Biochemist: Which surface does this antibody Fv cover on its target, the bacterial plasmid maintenance system killer protein?

The target is: MEIISYGNKETEIFDIDGKIGTKCKWSQVEKIARRKLDILIYGQTIEDFKIPPNNKFKWLKENLAGFASIRINDQWRIIFKINKNNQLEEVEITDYH

The starting design is: VH: QVQLQESGPGLVKPSETLSLTCTVSGFSVSEYNNHWVRQAPGKGLEWLGVILDPDTAFYNTPFTSRLTISVDTSKNQFSLKLSSVTAADTAVYYCARSEALALDHWGQGTLVTVSS VL: EIVLTQSPDFQSVTPKEKVTITCRASQSVGRRLHWYQQKPDQSPKLLIKHVSTLDSGIPSRFSGSGSGTDFTLTINSLEAEDAATYYCQQQTRAPVTFGQGTKLEIK

Structural biologist: A largely helical patch, where target I39, I41 and Y42 lie among charged residues such as D15, R35 and D38. Structures and outcomes alike come from computational prediction, not measurement. Numbering is sequential along each chain.

Biochemist: What does light-chain R to L at position 31, in CDR-L1, do?

Structural biologist: Predicted affinity is essentially unchanged. The arginine only grazes target I16 and leucine makes no lasting contact, so the starting design remains the current lead.

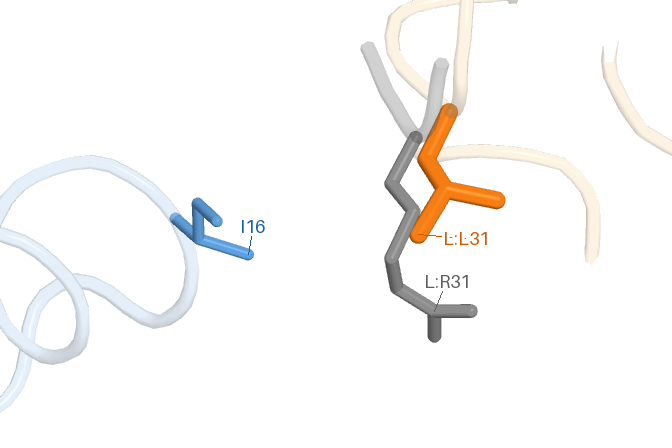
Light-chain R to L at position 31 is shown near target I16, with the old side chain gray, the new orange and the target blue. Throughout, dashed lines are the polar contacts of just the one model drawn; only those that persist from model to model count as bonds in the text.

Biochemist: And heavy-chain F to V at position 58, in CDR-H2?

Structural biologist: The modelled interface deteriorates sharply. Phenylalanine lies across target Y42, G43 and D48, whereas valine, probably too short to span them, keeps only Y42.

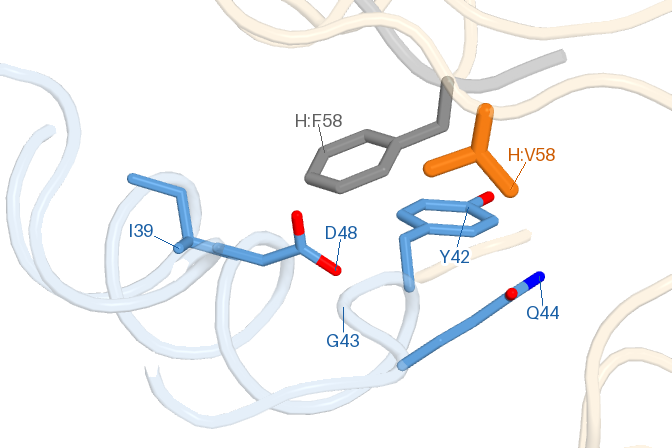
Heavy-chain F to V at position 58 appears with target Y42, G43 and D48.

Biochemist: What about F to R at position 58 of that chain?

Structural biologist: Predicted affinity decreases. Arginine reaches target Y42 and forms a salt bridge with D48 but misses G43, and heavy-chain L101 leaves Y42. Charge pairing apparently cannot replace the ring's broad face.

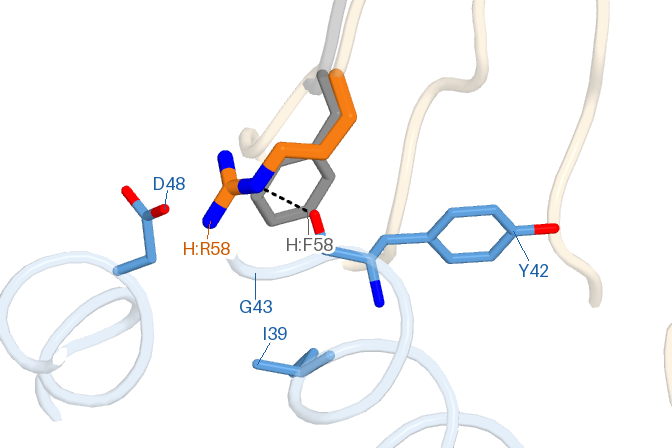
Heavy-chain F to R at position 58 appears with target Y42 and D48.

Biochemist: Heavy-chain T to I at position 56, in the same loop?

Structural biologist: Predicted affinity holds level, so threonine stays. It merely brushes target I51 and P52, while isoleucine rests against both and I39. With contacts also shifting elsewhere, the extra packing brings no net gain.

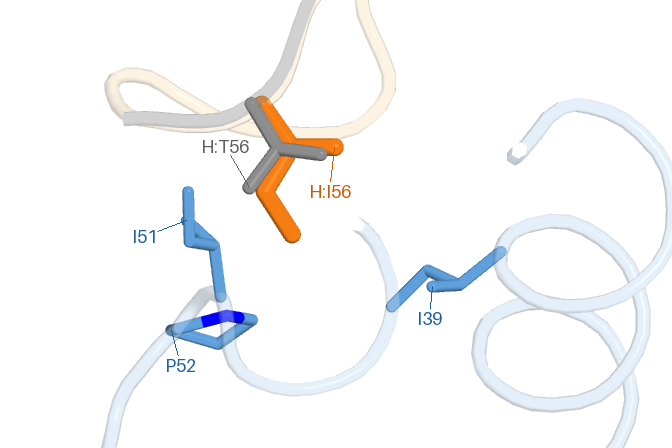
Heavy-chain T to I at position 56 appears with target I39, I51 and P52.

Biochemist: How about two heavy-chain replacements, Y to D at position 32 in CDR-H1 and S to L at position 98 in CDR-H3?

Structural biologist: The modelled interface is no better or worse, and neither is kept. Position 32 trades a backbone hydrogen bond to target R35 for a salt bridge with K31. The new leucine only skims target D38 and Y42, and other packing on I41 and Y42 is lost.

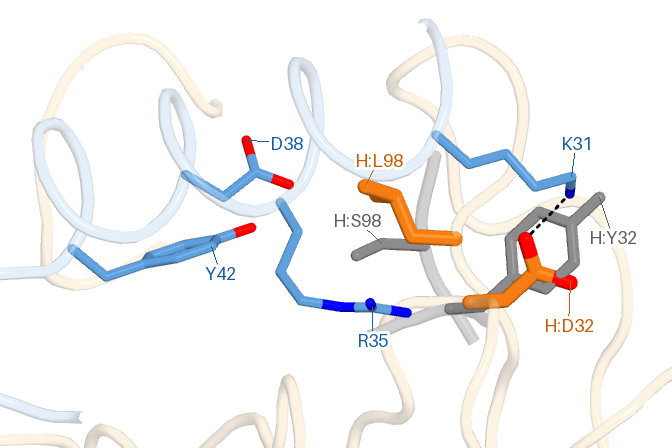
Heavy-chain Y to D at position 32 and S to L at position 98 appear with target K31, R35, D38 and Y42.

Biochemist: Heavy-chain L to Y at position 101, in CDR-H3?

Structural biologist: Predicted affinity increases, making this mutant the current lead. Tyrosine preserves leucine's packing against target I41 and Y42, adds D38, and hydrogen-bonds to R34 and D38. A ring bearing a hydroxyl seems to suit this border between nonpolar and charged surface.

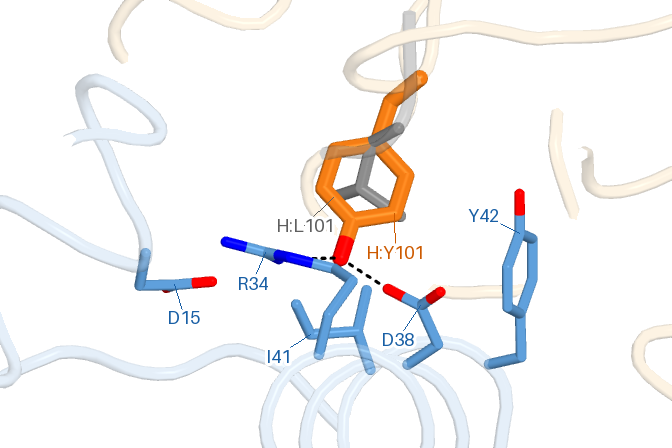
Heavy-chain L to Y at position 101 appears with target R34, D38, I41 and Y42.

Biochemist: Heavy-chain F to A at position 58, with light-chain R to L at position 93 in CDR-L3?

Structural biologist: Predicted affinity decreases steeply. The pair removes the ring covering target Y42 and the charge paired with target E2. The antibody cannot be placed reliably, so its new contacts are unknown.

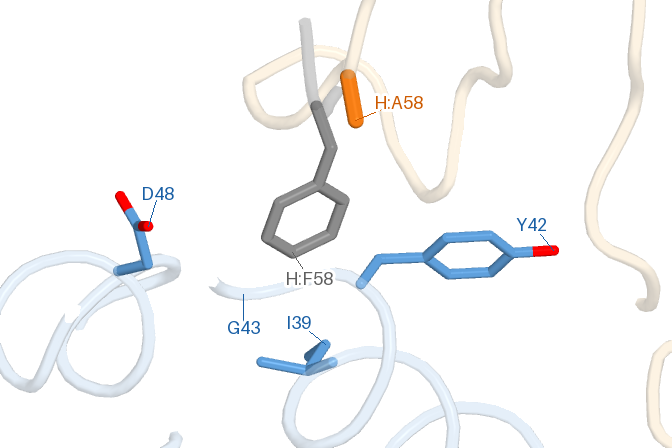
Heavy-chain F to A at position 58 appears with target I39, Y42, G43 and D48.

Biochemist: Heavy-chain Y to L at position 101, with light-chain R to V at position 93?

Structural biologist: The modelled interface deteriorates. Leucine retains only target I41, while valine touches target E2 without a salt bridge. Undoing the tyrosine probably contributes, but valine's share is unclear.

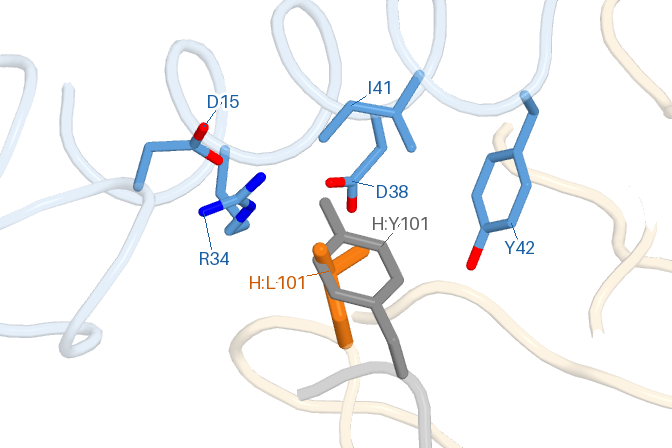
Heavy-chain Y to L at position 101 appears with target R34, D38 and I41.

Biochemist: Heavy-chain H to A at position 35 in CDR-H1, with light-chain P to Y at position 95 in CDR-L3?

Structural biologist: There is a large decrease in predicted affinity. Histidine sits against target Y42 and proline grazes Q44, but neither successor holds a contact. Heavy-chain Y101 also loses its hydrogen bond to target R34. Either replacement could be responsible.

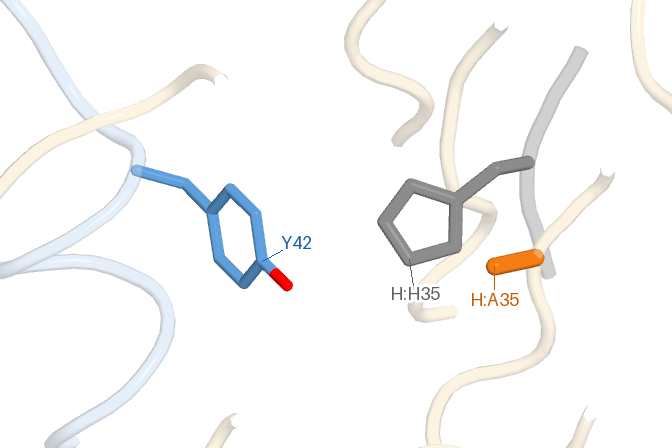
Heavy-chain H to A at position 35 appears with target Y42.

Biochemist: What happens with heavy-chain L to V at position 52, in CDR-H2?

Structural biologist: The modelled interface deteriorates. Leucine covers target D38, I39 and Y42 and makes a backbone hydrogen bond to R35. Valine keeps only Y42, suggesting that reach matters.

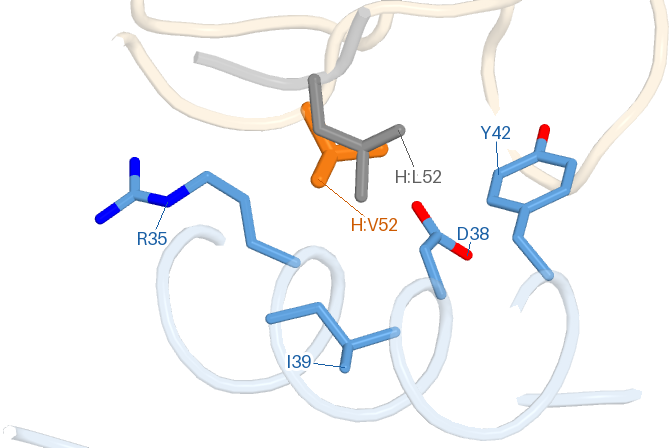
Heavy-chain L to V at position 52 appears with target R35, D38, I39 and Y42.

Biochemist: Heavy-chain V to Q at position 50 in CDR-H2, with light-chain Q to V at position 91 in CDR-L3?

Structural biologist: Predicted affinity decreases greatly. Position 50 still meets target Y42, but position 91 now hardly does, and heavy-chain H35 and L52 lose their packing against it. Together, the replacements may disturb that tyrosine's pocket.

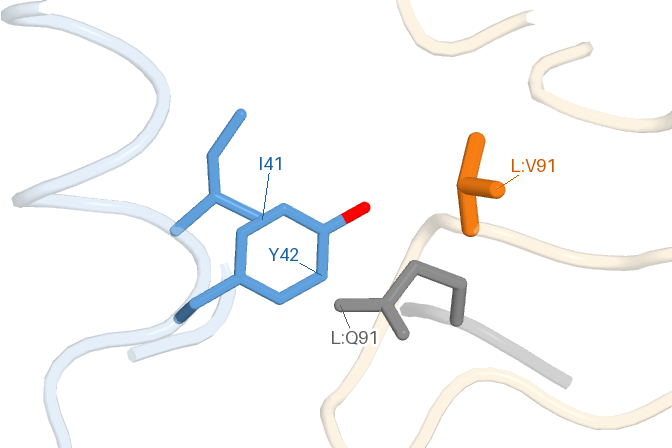
Light-chain Q to V at position 91 appears with target I41 and Y42.

Biochemist: And light-chain Q to T at position 91, alone?

Structural biologist: The modelled interface improves, and this becomes the current lead. Glutamine leans on target Y42, whereas threonine only brushes I41, so the contacts do not explain the gain.

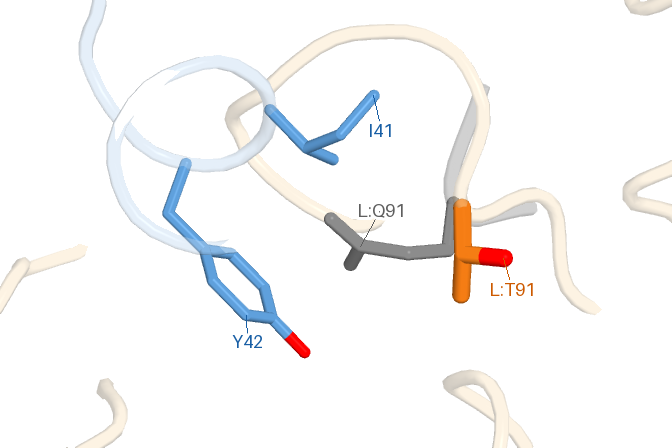
Light-chain Q to T at position 91 appears with target I41 and Y42.

Biochemist: Light-chain R to T at position 32, in CDR-L1?

Structural biologist: Predicted affinity decreases. Arginine forms a salt bridge with target D15, while the short, neutral threonine has no stable partner. A new hydrogen bond from heavy-chain Y101 to D15 apparently cannot compensate.

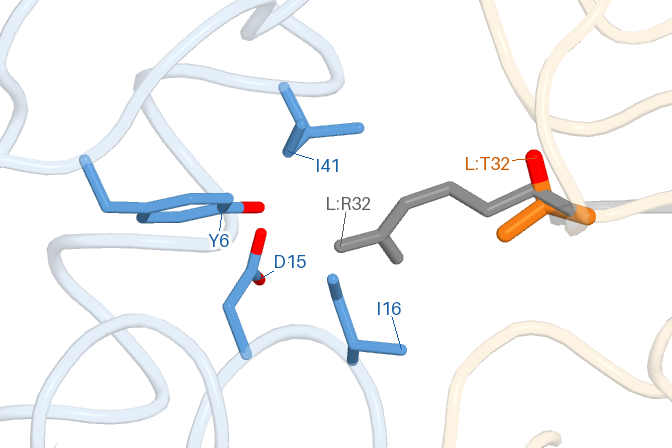
Light-chain R to T at position 32 appears with target Y6 and D15.

Biochemist: Heavy-chain Y to P at position 32?

Structural biologist: The modelled interface deteriorates. In the current lead this tyrosine has no persistent contact, and proline gains one with target R35, so contacts offer no explanation. Proline may strain the loop.

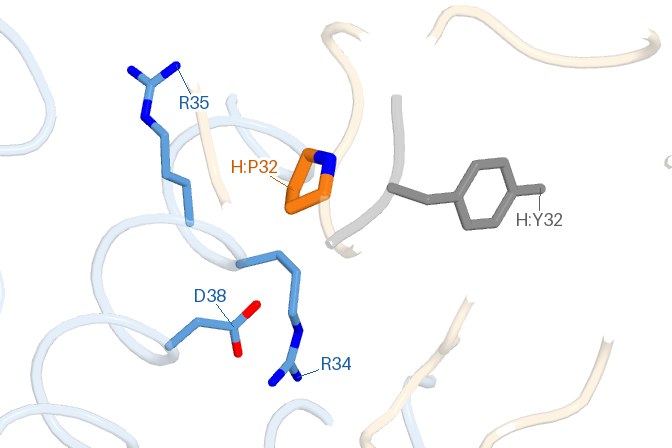
Heavy-chain Y to P at position 32 appears with target R34, R35 and D38.

Biochemist: Heavy-chain L to I at position 52, with light-chain R to Y at position 32?

Structural biologist: This mutant's predicted affinity decreases sharply. Isoleucine keeps leucine's packing and adds target R35, while tyrosine exchanges the salt bridge for hydrogen bonds to target Y6 and D15. Lost charge would fit the threonine result at light-chain position 32, but isoleucine may contribute too.

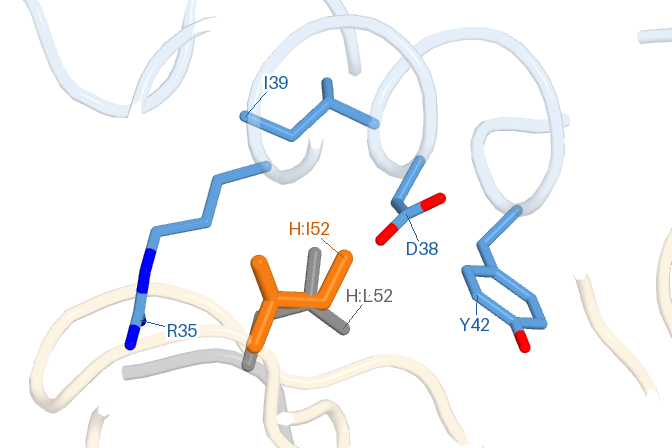
Heavy-chain L to I at position 52 appears with target R35, D38, I39 and Y42.

Biochemist: What of heavy-chain E to D at position 31 in CDR-H1, plus A to L at position 100 in CDR-H3?

Structural biologist: Predicted affinity increases, and both join the current lead. Aspartate forms a salt bridge with target K31, which glutamate only grazes in the preceding lead. Leucine reaches target D17 and G18, where alanine holds no contact. Neither can be credited alone.

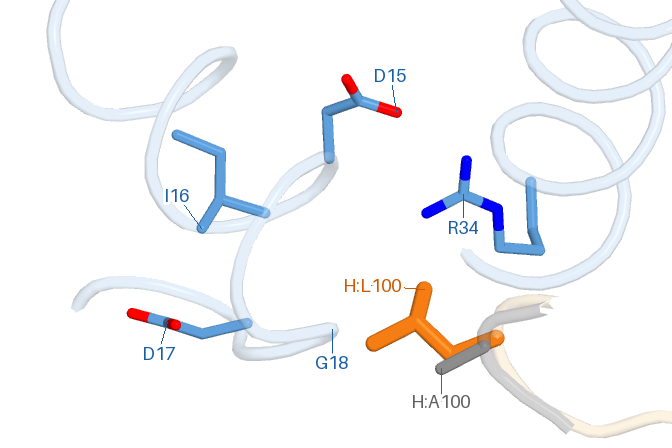
Heavy-chain A to L at position 100 appears with target D17 and G18.

Biochemist: Heavy-chain D to Q at position 53, in CDR-H2?

Structural biologist: Predicted affinity scarcely moves, so aspartate stays. Its packing against target R35 fades to a light touch with glutamine, and heavy-chain T56 leaves target I39, at no evident cost.

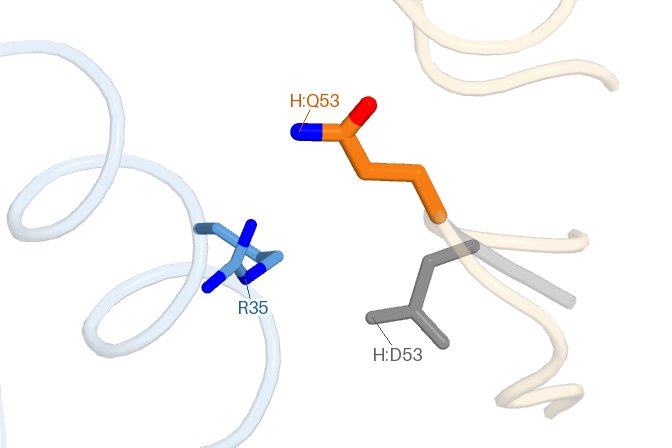
Heavy-chain D to Q at position 53 appears with target R35.

Biochemist: Heavy-chain S to Y at position 30 and D to G at position 31, both in CDR-H1?

Structural biologist: The modelled interface fares about the same, and the current lead stands. The backbone hydrogen bond to target R35 and the salt bridge with K31 both vanish, suggesting that they are dispensable.

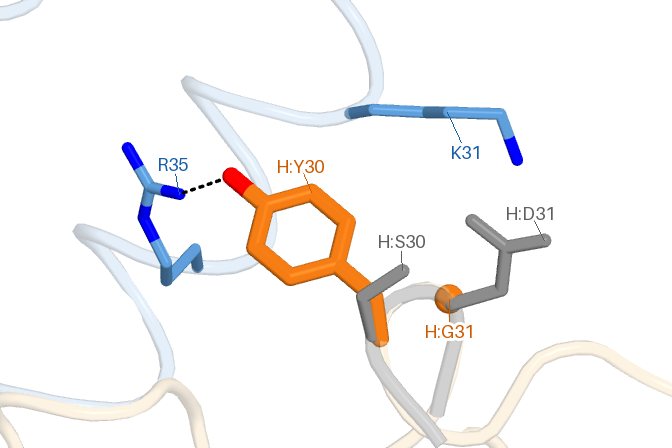
Heavy-chain S to Y at position 30 and D to G at position 31 appear with target K31 and R35.

Biochemist: Which design is best overall?

Structural biologist: The one carrying heavy-chain D31, L100 and Y101 with light-chain T91. Its interface is modelled confidently, and its predicted affinity is far above the starting design's.

Its sequence is: VH: QVQLQESGPGLVKPSETLSLTCTVSGFSVSDYNNHWVRQAPGKGLEWLGVILDPDTAFYNTPFTSRLTISVDTSKNQFSLKLSSVTAADTAVYYCARSELYALDHWGQGTLVTVSS VL: EIVLTQSPDFQSVTPKEKVTITCRASQSVGRRLHWYQQKPDQSPKLLIKHVSTLDSGIPSRFSGSGSGTDFTLTINSLEAEDAATYYCQQTTRAPVTFGQGTKLEIK

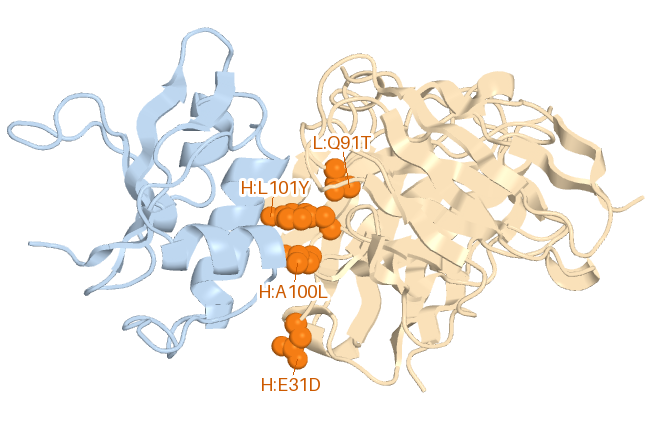
The final complex shows the target in pale blue, the binder in pale orange and the replaced side chains as orange spheres.

Biochemist: So what does this target want from a binder?

Structural biologist: The predictions favor surrounding target Y42 with heavy-chain H35, W47, V50, L52 and F58, especially with an aromatic ring at 58 and leucine's reach at 52. They also favor heavy-chain Y101, which combines packing with hydrogen bonds to target R34 and D38, positively charged light-chain R32 opposite target D15, and threonine at light-chain position 91. Heavy-chain D31 and L100 help as a pair, though the salt bridge at 31 looks optional.

They argue against shrinking heavy-chain residues 52 or 58, putting arginine at 58 or proline at heavy-chain position 32, and removing the charge facing target D15. Extra contacts alone do not guarantee higher predicted affinity.